Student: The target is a type II toxin-antitoxin system RelE/ParE family toxin from Parabacteroides: METLTVRWNNDASDKFIELAQWFETHMGEKAANKFIEGIMHSIELLTTNPQLGFVEPELSGRSKQYRAIIEHKRYKIIYFVENDAIHIADIWNCLQDNSNSKIK

The starting binder is a nanobody, numbered sequentially along its chain: QVQLVESGGGLVQAGDSLRLSCAASGLTNGYLFEGWFRQAPGREREFVASIFGSGVIRYGTDSVKGRFAISRDNAKNTMYLQMNSLKPEDTAVYYCAALIPADDGDADLYWGQGTQVTVSS

The predicted pose of the binder on its target:
Amino acid sequence: METLTVRWNNDASDKFIELAQWFETHMGEKAANKFIEGIMHSIELLTTNPQLGFVEPELSGRSKQYRAIIEHKRYKIIYFVENDAIHIADIWNCLQDNSNSKIK
Amino acid sequence: QVQLVESGGGLVQAGDSLRLSCAASGLTNGYLFEGWFRQAPGREREFVASIFGSGVIRYGTDSVKGRFAISRDNAKNTMYLQMNSLKPEDTAVYYCAALIPADDGDADLYWGQGTQVTVSS
């Protein structure tokens, strides 16, 4: 089974760095470590199972078919599949308003 | 274009030390994140340690606390994992990963092919 390459939108990579820091500050070092581990584990799964996530209903009608995979009921990884690559578009906190998402 | 190559694995006795290296080639824009992950047979890949482009360092579970140290030679684009007081439960394939900026503002995630560490009791 071929694995897909992974491209991160700038907003997604920024969010990854910001959330790692946010978790350490607000929930402790162990939470930040679990966030990093979970993000990377989920992305690895997507490289061999790109349809693992669900079609994201909050992003219906956008230019891409955005999918989401949820980690530990705390965050969504928003992605789409294109040109044999996984495109990580954003990371959303499941317990917060995502109205500030820059996904178009 | 970017390639990560791990080295330094091997078979050692409990209590020994090893230093793993992850040499990155093809970097023109620095890095956002570099990290070590490990995977033992029948288990999920586990976060071991990371260093962010800012210089912030994070370590994974309590089992590596005080025993492992991550560092980076920025001139050589090589990340290291110094592993001391090795235990049989540290036996795994160790992978380096890197999130590297592309010229268009996006970033790409790369993985090395892994290096085996085996710790006998």

Tutor: All structures and binding effects here are predictions, not measurements.

Student: What happens with proline in place of the binder's Phe33, tryptophan in place of Tyr59 and glycine in place of Leu109?

Tutor: Predicted affinity is much lower, and no reliable pose emerges. Phe33, in CDR1, originally rests against the target's helical Phe16, Ile36 and Met40. Tyr59, in CDR2, makes a backbone hydrogen bond to target Asn33, and Leu109, in CDR3, touches target Val6 and Met40. Lost hydrophobic contact is a plausible cause, but no single change can be blamed.

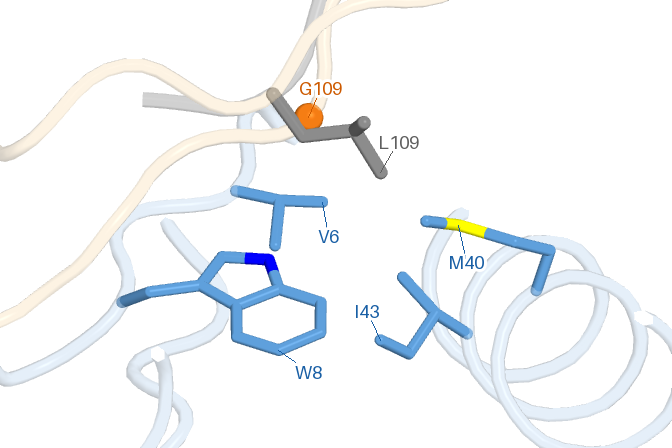
Glycine in place of Leu109, overlaid on the parent's pose near target Val6 and Met40, with the old side chain gray, the new orange and target residues blue. Throughout, dashed lines are the polar contacts of just the one model drawn; only those that persist from model to model count as bonds in the text.

Student: And leucine in place of Phe33, with tyrosine in place of Asp108?

Tutor: This mutant has far lower predicted affinity and cannot be placed confidently. It gives up both the aromatic ring at 33 and the salt bridge from CDR3's Asp108 to target Arg7; either could matter.

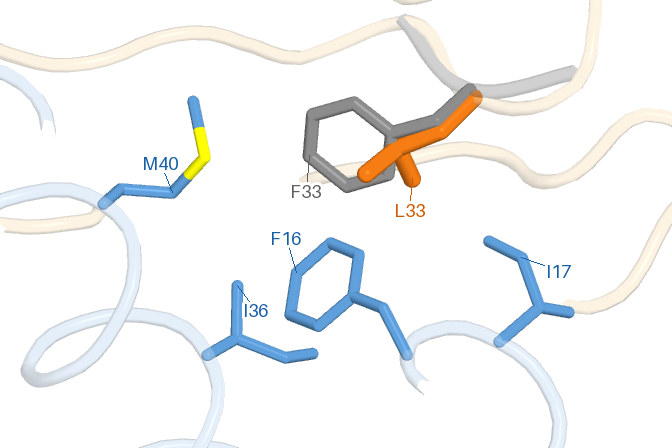
Leucine in place of Phe33, near target Phe16, Ile36 and Met40.

Student: What about tryptophan in place of Phe33 and glutamine in place of Leu99?

Tutor: Predicted affinity falls steeply, leaving no dependable pose. Tryptophan may be too bulky, or polar glutamine may suit target Trp8 less well than CDR3's leucine does.

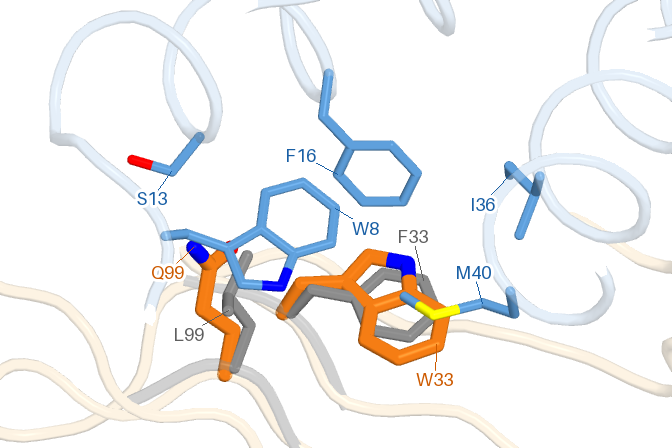
Tryptophan in place of Phe33 and glutamine in place of Leu99, overlaid on the parent's pose near target Trp8 and Phe16.

Student: Glutamate in place of Asp108?

Tutor: Predicted affinity is about the same. The longer acid still lies against target Arg7 and pairs with its charge.

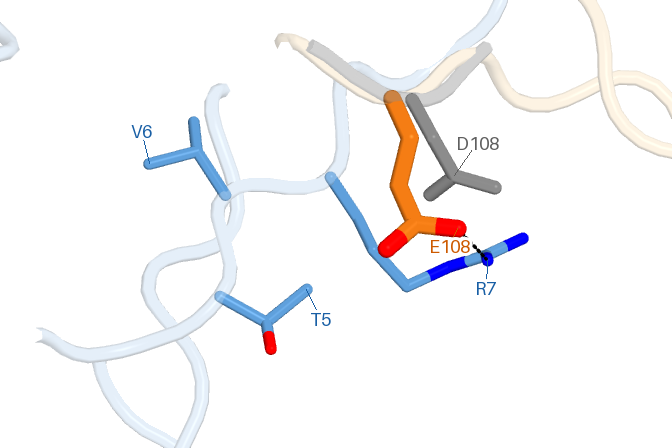
Glutamate in place of Asp108, beside target Arg7.

Student: How does tyrosine in place of Phe33 fare?

Tutor: It leaves predicted affinity essentially unchanged. The ring still meets target Phe16, Ile36 and Met40, so the added hydroxyl seems tolerated.

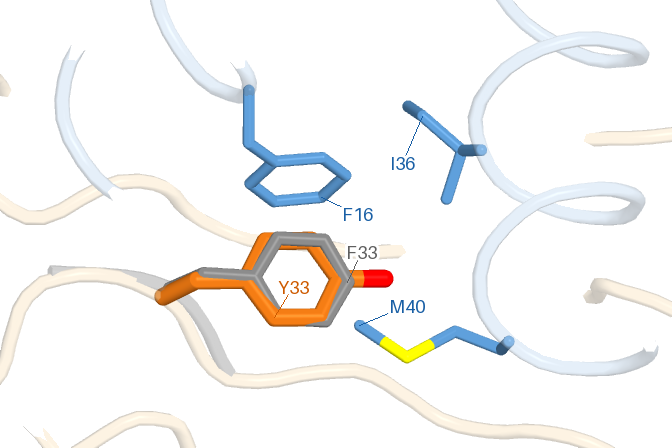
Tyrosine in place of Phe33, near target Phe16, Ile36 and Met40.

Student: And aspartate in place of Phe33?

Tutor: Predicted affinity is much lower, and the pose becomes uncertain. This change stands alone, so position 33 itself matters. A small, charged side chain probably cannot cover that hydrophobic patch, and burying it would mean costly loss of surrounding water.

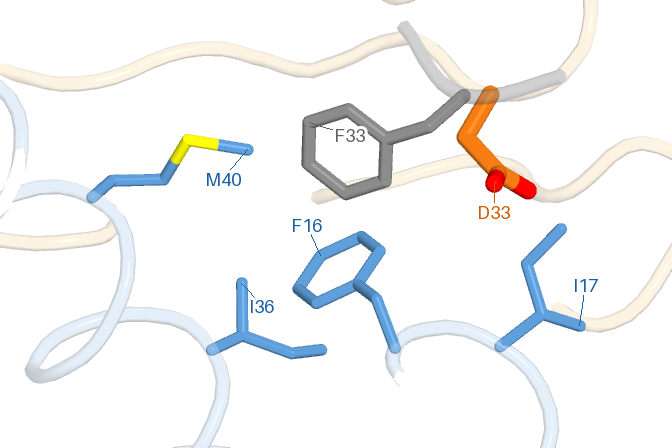
Aspartate in place of Phe33, overlaid on the parent's pose near target Phe16, Ile36 and Met40.

Student: What does glutamine in place of Asp106 do?

Tutor: Predicted affinity holds steady. This CDR3 position keeps touching target Arg7 but loses Trp8 and a hydrogen bond to Asn10's backbone. The binder's Gly105 now bonds to that backbone, perhaps compensating.

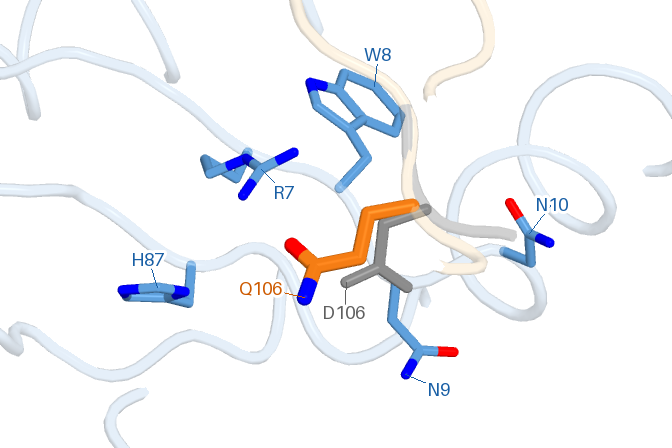
Glutamine in place of Asp106, near target Arg7, Trp8 and Asn10.

Student: Threonine in place of Tyr59?

Tutor: Predicted affinity is higher, and this mutant becomes the parent sequence. The backbone keeps its hydrogen bond to target Asn33 and adds one to Glu29. A smaller side chain may let this stretch settle more comfortably.

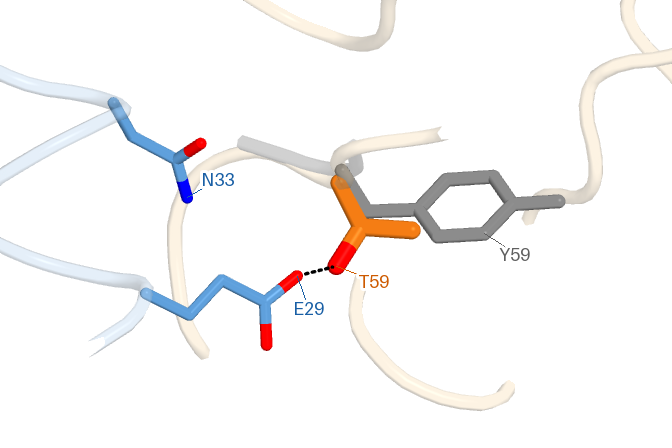
Threonine in place of Tyr59, near target Glu29 and Asn33.

Student: What about glutamate in place of Asp108 together with threonine in place of Leu109?

Tutor: The pair gives higher predicted affinity, and both join the parent sequence. Glu108 keeps the salt bridge to target Arg7. Thr109 retains the backbone pairing with Val6 in the target's strand, trades Met40 for Ile43 and adds a hydrogen bond to Trp8. Some contacts go, including the framework's packing against target His41 and Glu44. Since Glu108 alone was neutral earlier, threonine, which favors strands, is the likelier contributor.

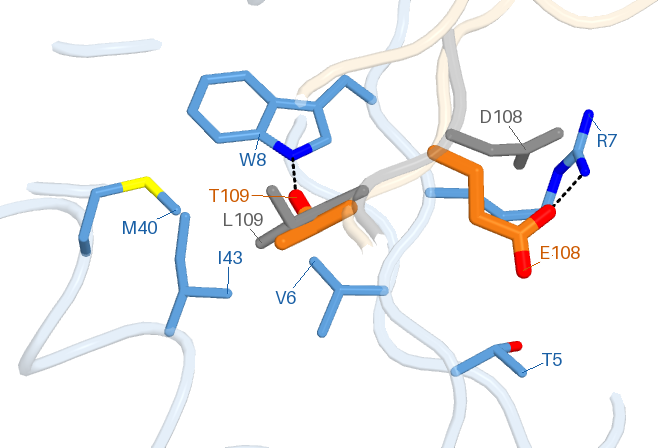
Threonine in place of Leu109 and glutamate in place of Asp108, near target Val6, Arg7, Trp8 and Ile43.

Student: Glutamate in place of Ser50, with leucine in place of Glu108?

Tutor: Predicted affinity is far lower. Leucine still touches target Arg7 but cannot form a salt bridge. Position 50, in CDR2, only grazes target Ile36 either way, though a charge there could carry its own cost.

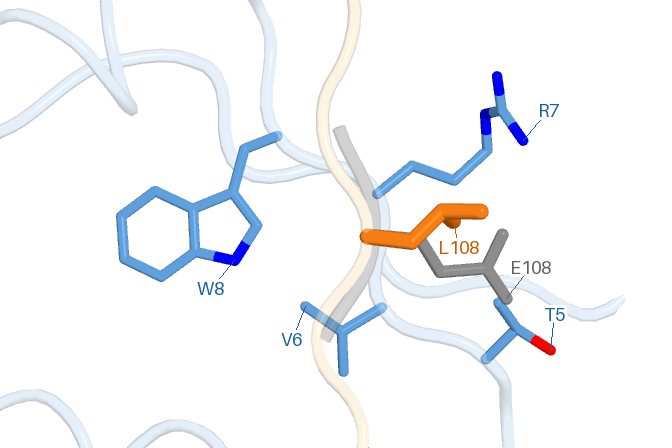
Leucine in place of Glu108, beside target Arg7.

Student: How about valine in place of Phe52, serine in place of Gly53 and isoleucine in place of Leu99?

Tutor: Predicted affinity rises, so all three enter the parent sequence. In CDR2, Val52 keeps target Ile17 but loses Ile36, position 53 still has no consistent contact, and Arg58 shifts its packing from target Glu24 to Ala20. Ile99 meets target Trp8 and Phe16, as leucine did. These contacts do not clearly explain the gain.

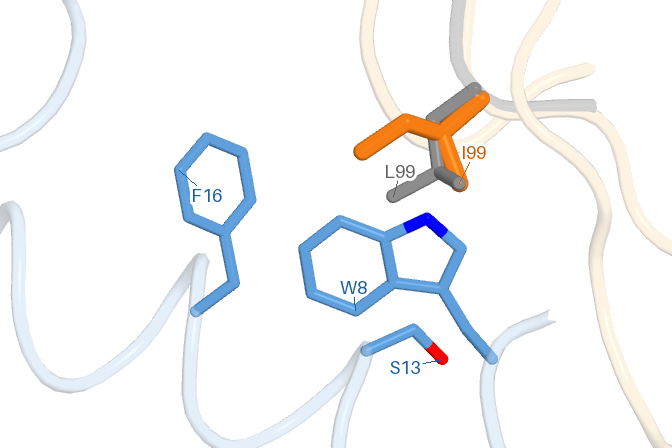
Isoleucine in place of Leu99, near target Trp8 and Phe16.

Student: Leucine in place of Thr59?

Tutor: There is no real difference in predicted affinity. The bond to target Asn33 comes from the backbone and survives, so threonine's hydroxyl appears unnecessary.

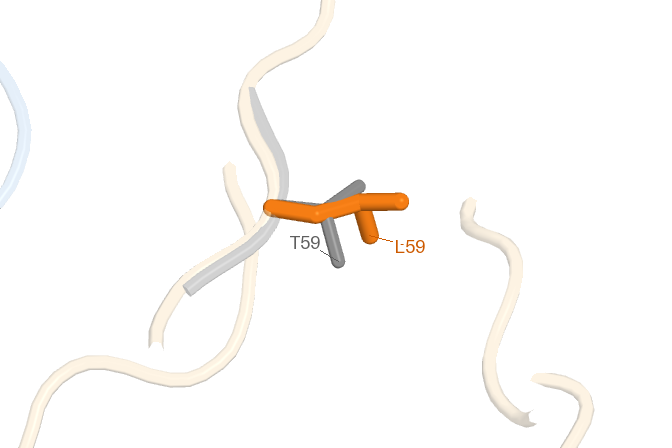
Leucine in place of Thr59, with no target residue near enough to be drawn.

Student: And lysine in place of Arg58, with proline in place of Gly105?

Tutor: Predicted affinity drops sharply. Lysine keeps the contact with target Ala20 and the salt bridge to Glu24, but loses the hydrogen bond to Gln21. Proline engages target Asn10 more closely than glycine, while the binder's Asp106 leaves Trp8 and takes over Asp104's salt bridge to Arg7. The lost bond or a stiffened loop could be responsible.

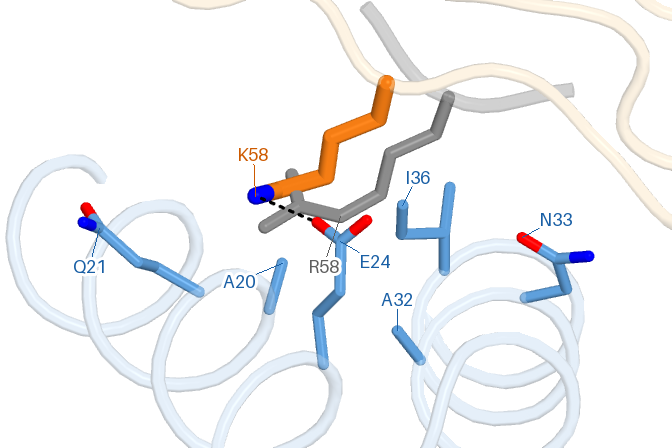
Lysine in place of Arg58, near target Ala20, Gln21 and Glu24.

Student: What of lysine in place of Gly105 and phenylalanine in place of Asp106?

Tutor: Predicted affinity hardly moves. Both gain backbone hydrogen bonds to target Asn10, and position 106 moves from Trp8 to Arg7, which loses its salt bridge with the binder's Asp104. This part of CDR3 seems able to swap contacts.

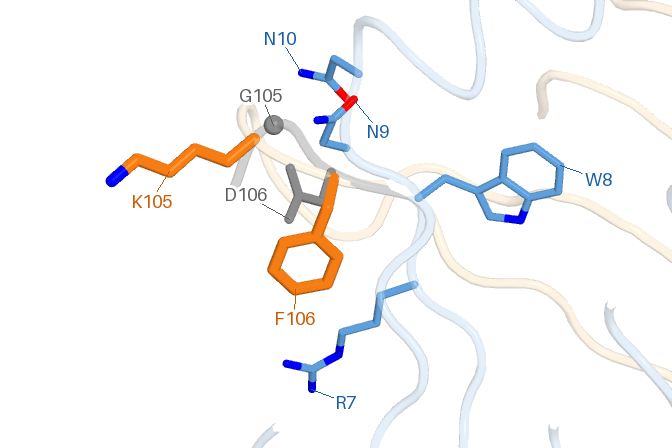
Phenylalanine in place of Asp106 and lysine in place of Gly105, near target Arg7 and Asn10.

Student: Lysine in place of Arg58, with aspartate in place of Gly105?

Tutor: That mutant has lower predicted affinity. Lysine keeps arginine's target partners and adds Ile36, and Asp105's backbone bonds to target Asn10, although the binder's Glu108 no longer packs against Arg7. The contacts leave the decline largely unexplained. Both Lys58 mutants do worse, hinting that arginine fits better, but both also replace Gly105.

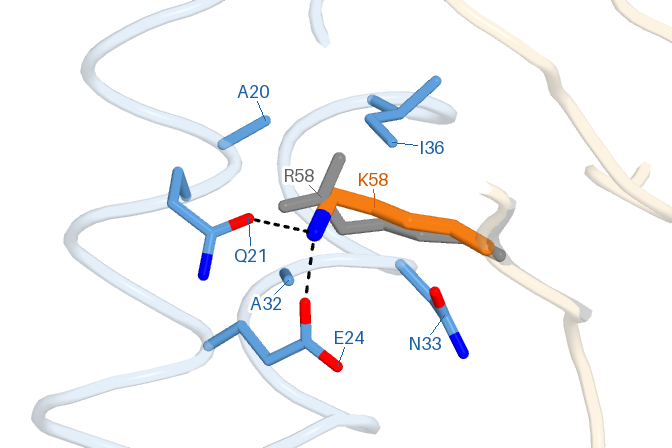
Lysine in place of Arg58, near target Gln21, Glu24 and Ile36.

Student: Valine in place of Ala97?

Tutor: Predicted affinity stays level. Either residue, at the base of CDR3, only brushes target Met40. Packing elsewhere against target Ile17, Met40 and Ile43 is lost without evident cost.

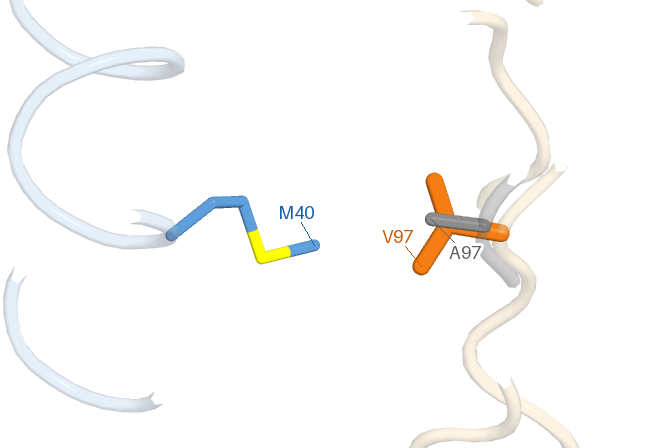
Valine in place of Ala97, near target Met40.

Student: What happens with aspartate in place of Arg58 and glutamate in place of Asp104?

Tutor: Much lower affinity is predicted. Asp58 loses target Ala20, Gln21 and Glu24 and sits near Glu29, where like charges repel. Glu104 loses the salt bridge to target Arg7. An earlier mutant tolerated losing that bridge, so the charge reversal is the stronger suspect.

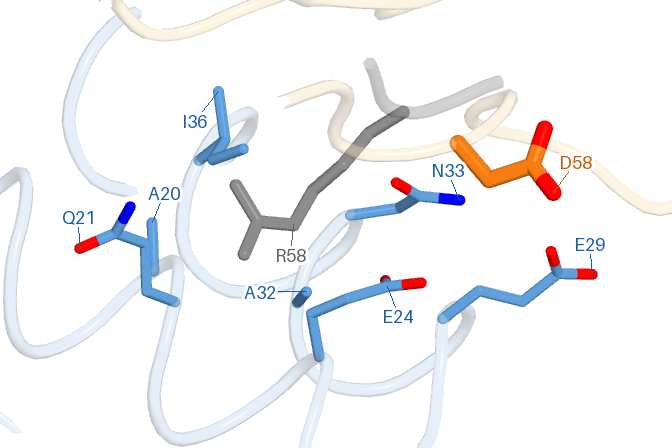
Aspartate in place of Arg58, near target Glu24 and Glu29.

Student: And alanine in place of Ser50, arginine in place of Ala102 and glutamate in place of Ala107?

Tutor: Predicted affinity is far lower, and the pose shifts. Ala50 loses a faint contact with target Ile36. In CDR3, Glu107 keeps the backbone pairing with target Trp8 and adds hydrogen bonds to Asn10 and Ser13, but Arg102 brings positive charge against Arg7. The binder's Asp104 loses its salt bridge, and Arg58 loses target Ala20 and Gln21. Repulsion may contribute, though the changes cannot be separated.

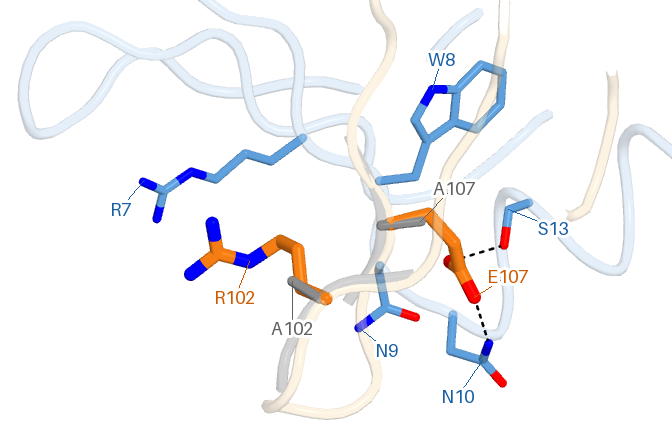
Glutamate in place of Ala107 and arginine in place of Ala102, near target Arg7, Asn10 and Ser13.

Student: Which design comes out best overall?

Tutor: The one carrying Val52, Ser53, Thr59, Ile99, Glu108 and Thr109, with a confident pose and far higher predicted affinity than the start: QVQLVESGGGLVQAGDSLRLSCAASGLTNGYLFEGWFRQAPGREREFVASIVSSGVIRTGTDSVKGRFAISRDNAKNTMYLQMNSLKPEDTAVYYCAAIIPADDGDAETYWGQGTQVTVSS

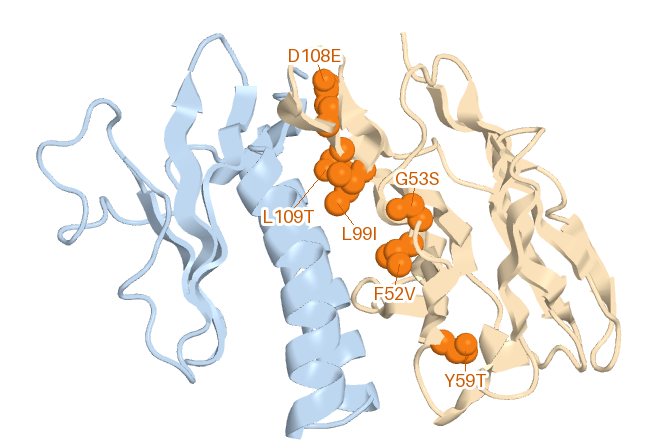
The final complex, with the target pale blue, the binder pale orange and side chains differing from the start as orange spheres.

Student: What does this target want from a binder?

Tutor: The predictions favor hydrophobic cover for its helices: phenylalanine or tyrosine at binder position 33 against target Phe16 and Ile36, with valine at 52 against Ile17 and isoleucine at 99 against Trp8 and Phe16. The framework's Phe37, Phe47 and Trp111 extend that cover, though none was varied.

Along the target's strand, they favor backbone pairing from binder positions 107 and 109, threonine at 109, and an acid at 108 facing target Arg7. On the helical side, they favor arginine at 58 reaching target Gln21 and Glu24, and threonine or leucine at 59. Binder positions 105 and 106 accept some variety.

They argue against aspartate at 33 and, less firmly because those changes came in combinations, against an acid at 50 or 58, proline at 105, an uncharged residue at 108, and arginine at 102 beside target Arg7.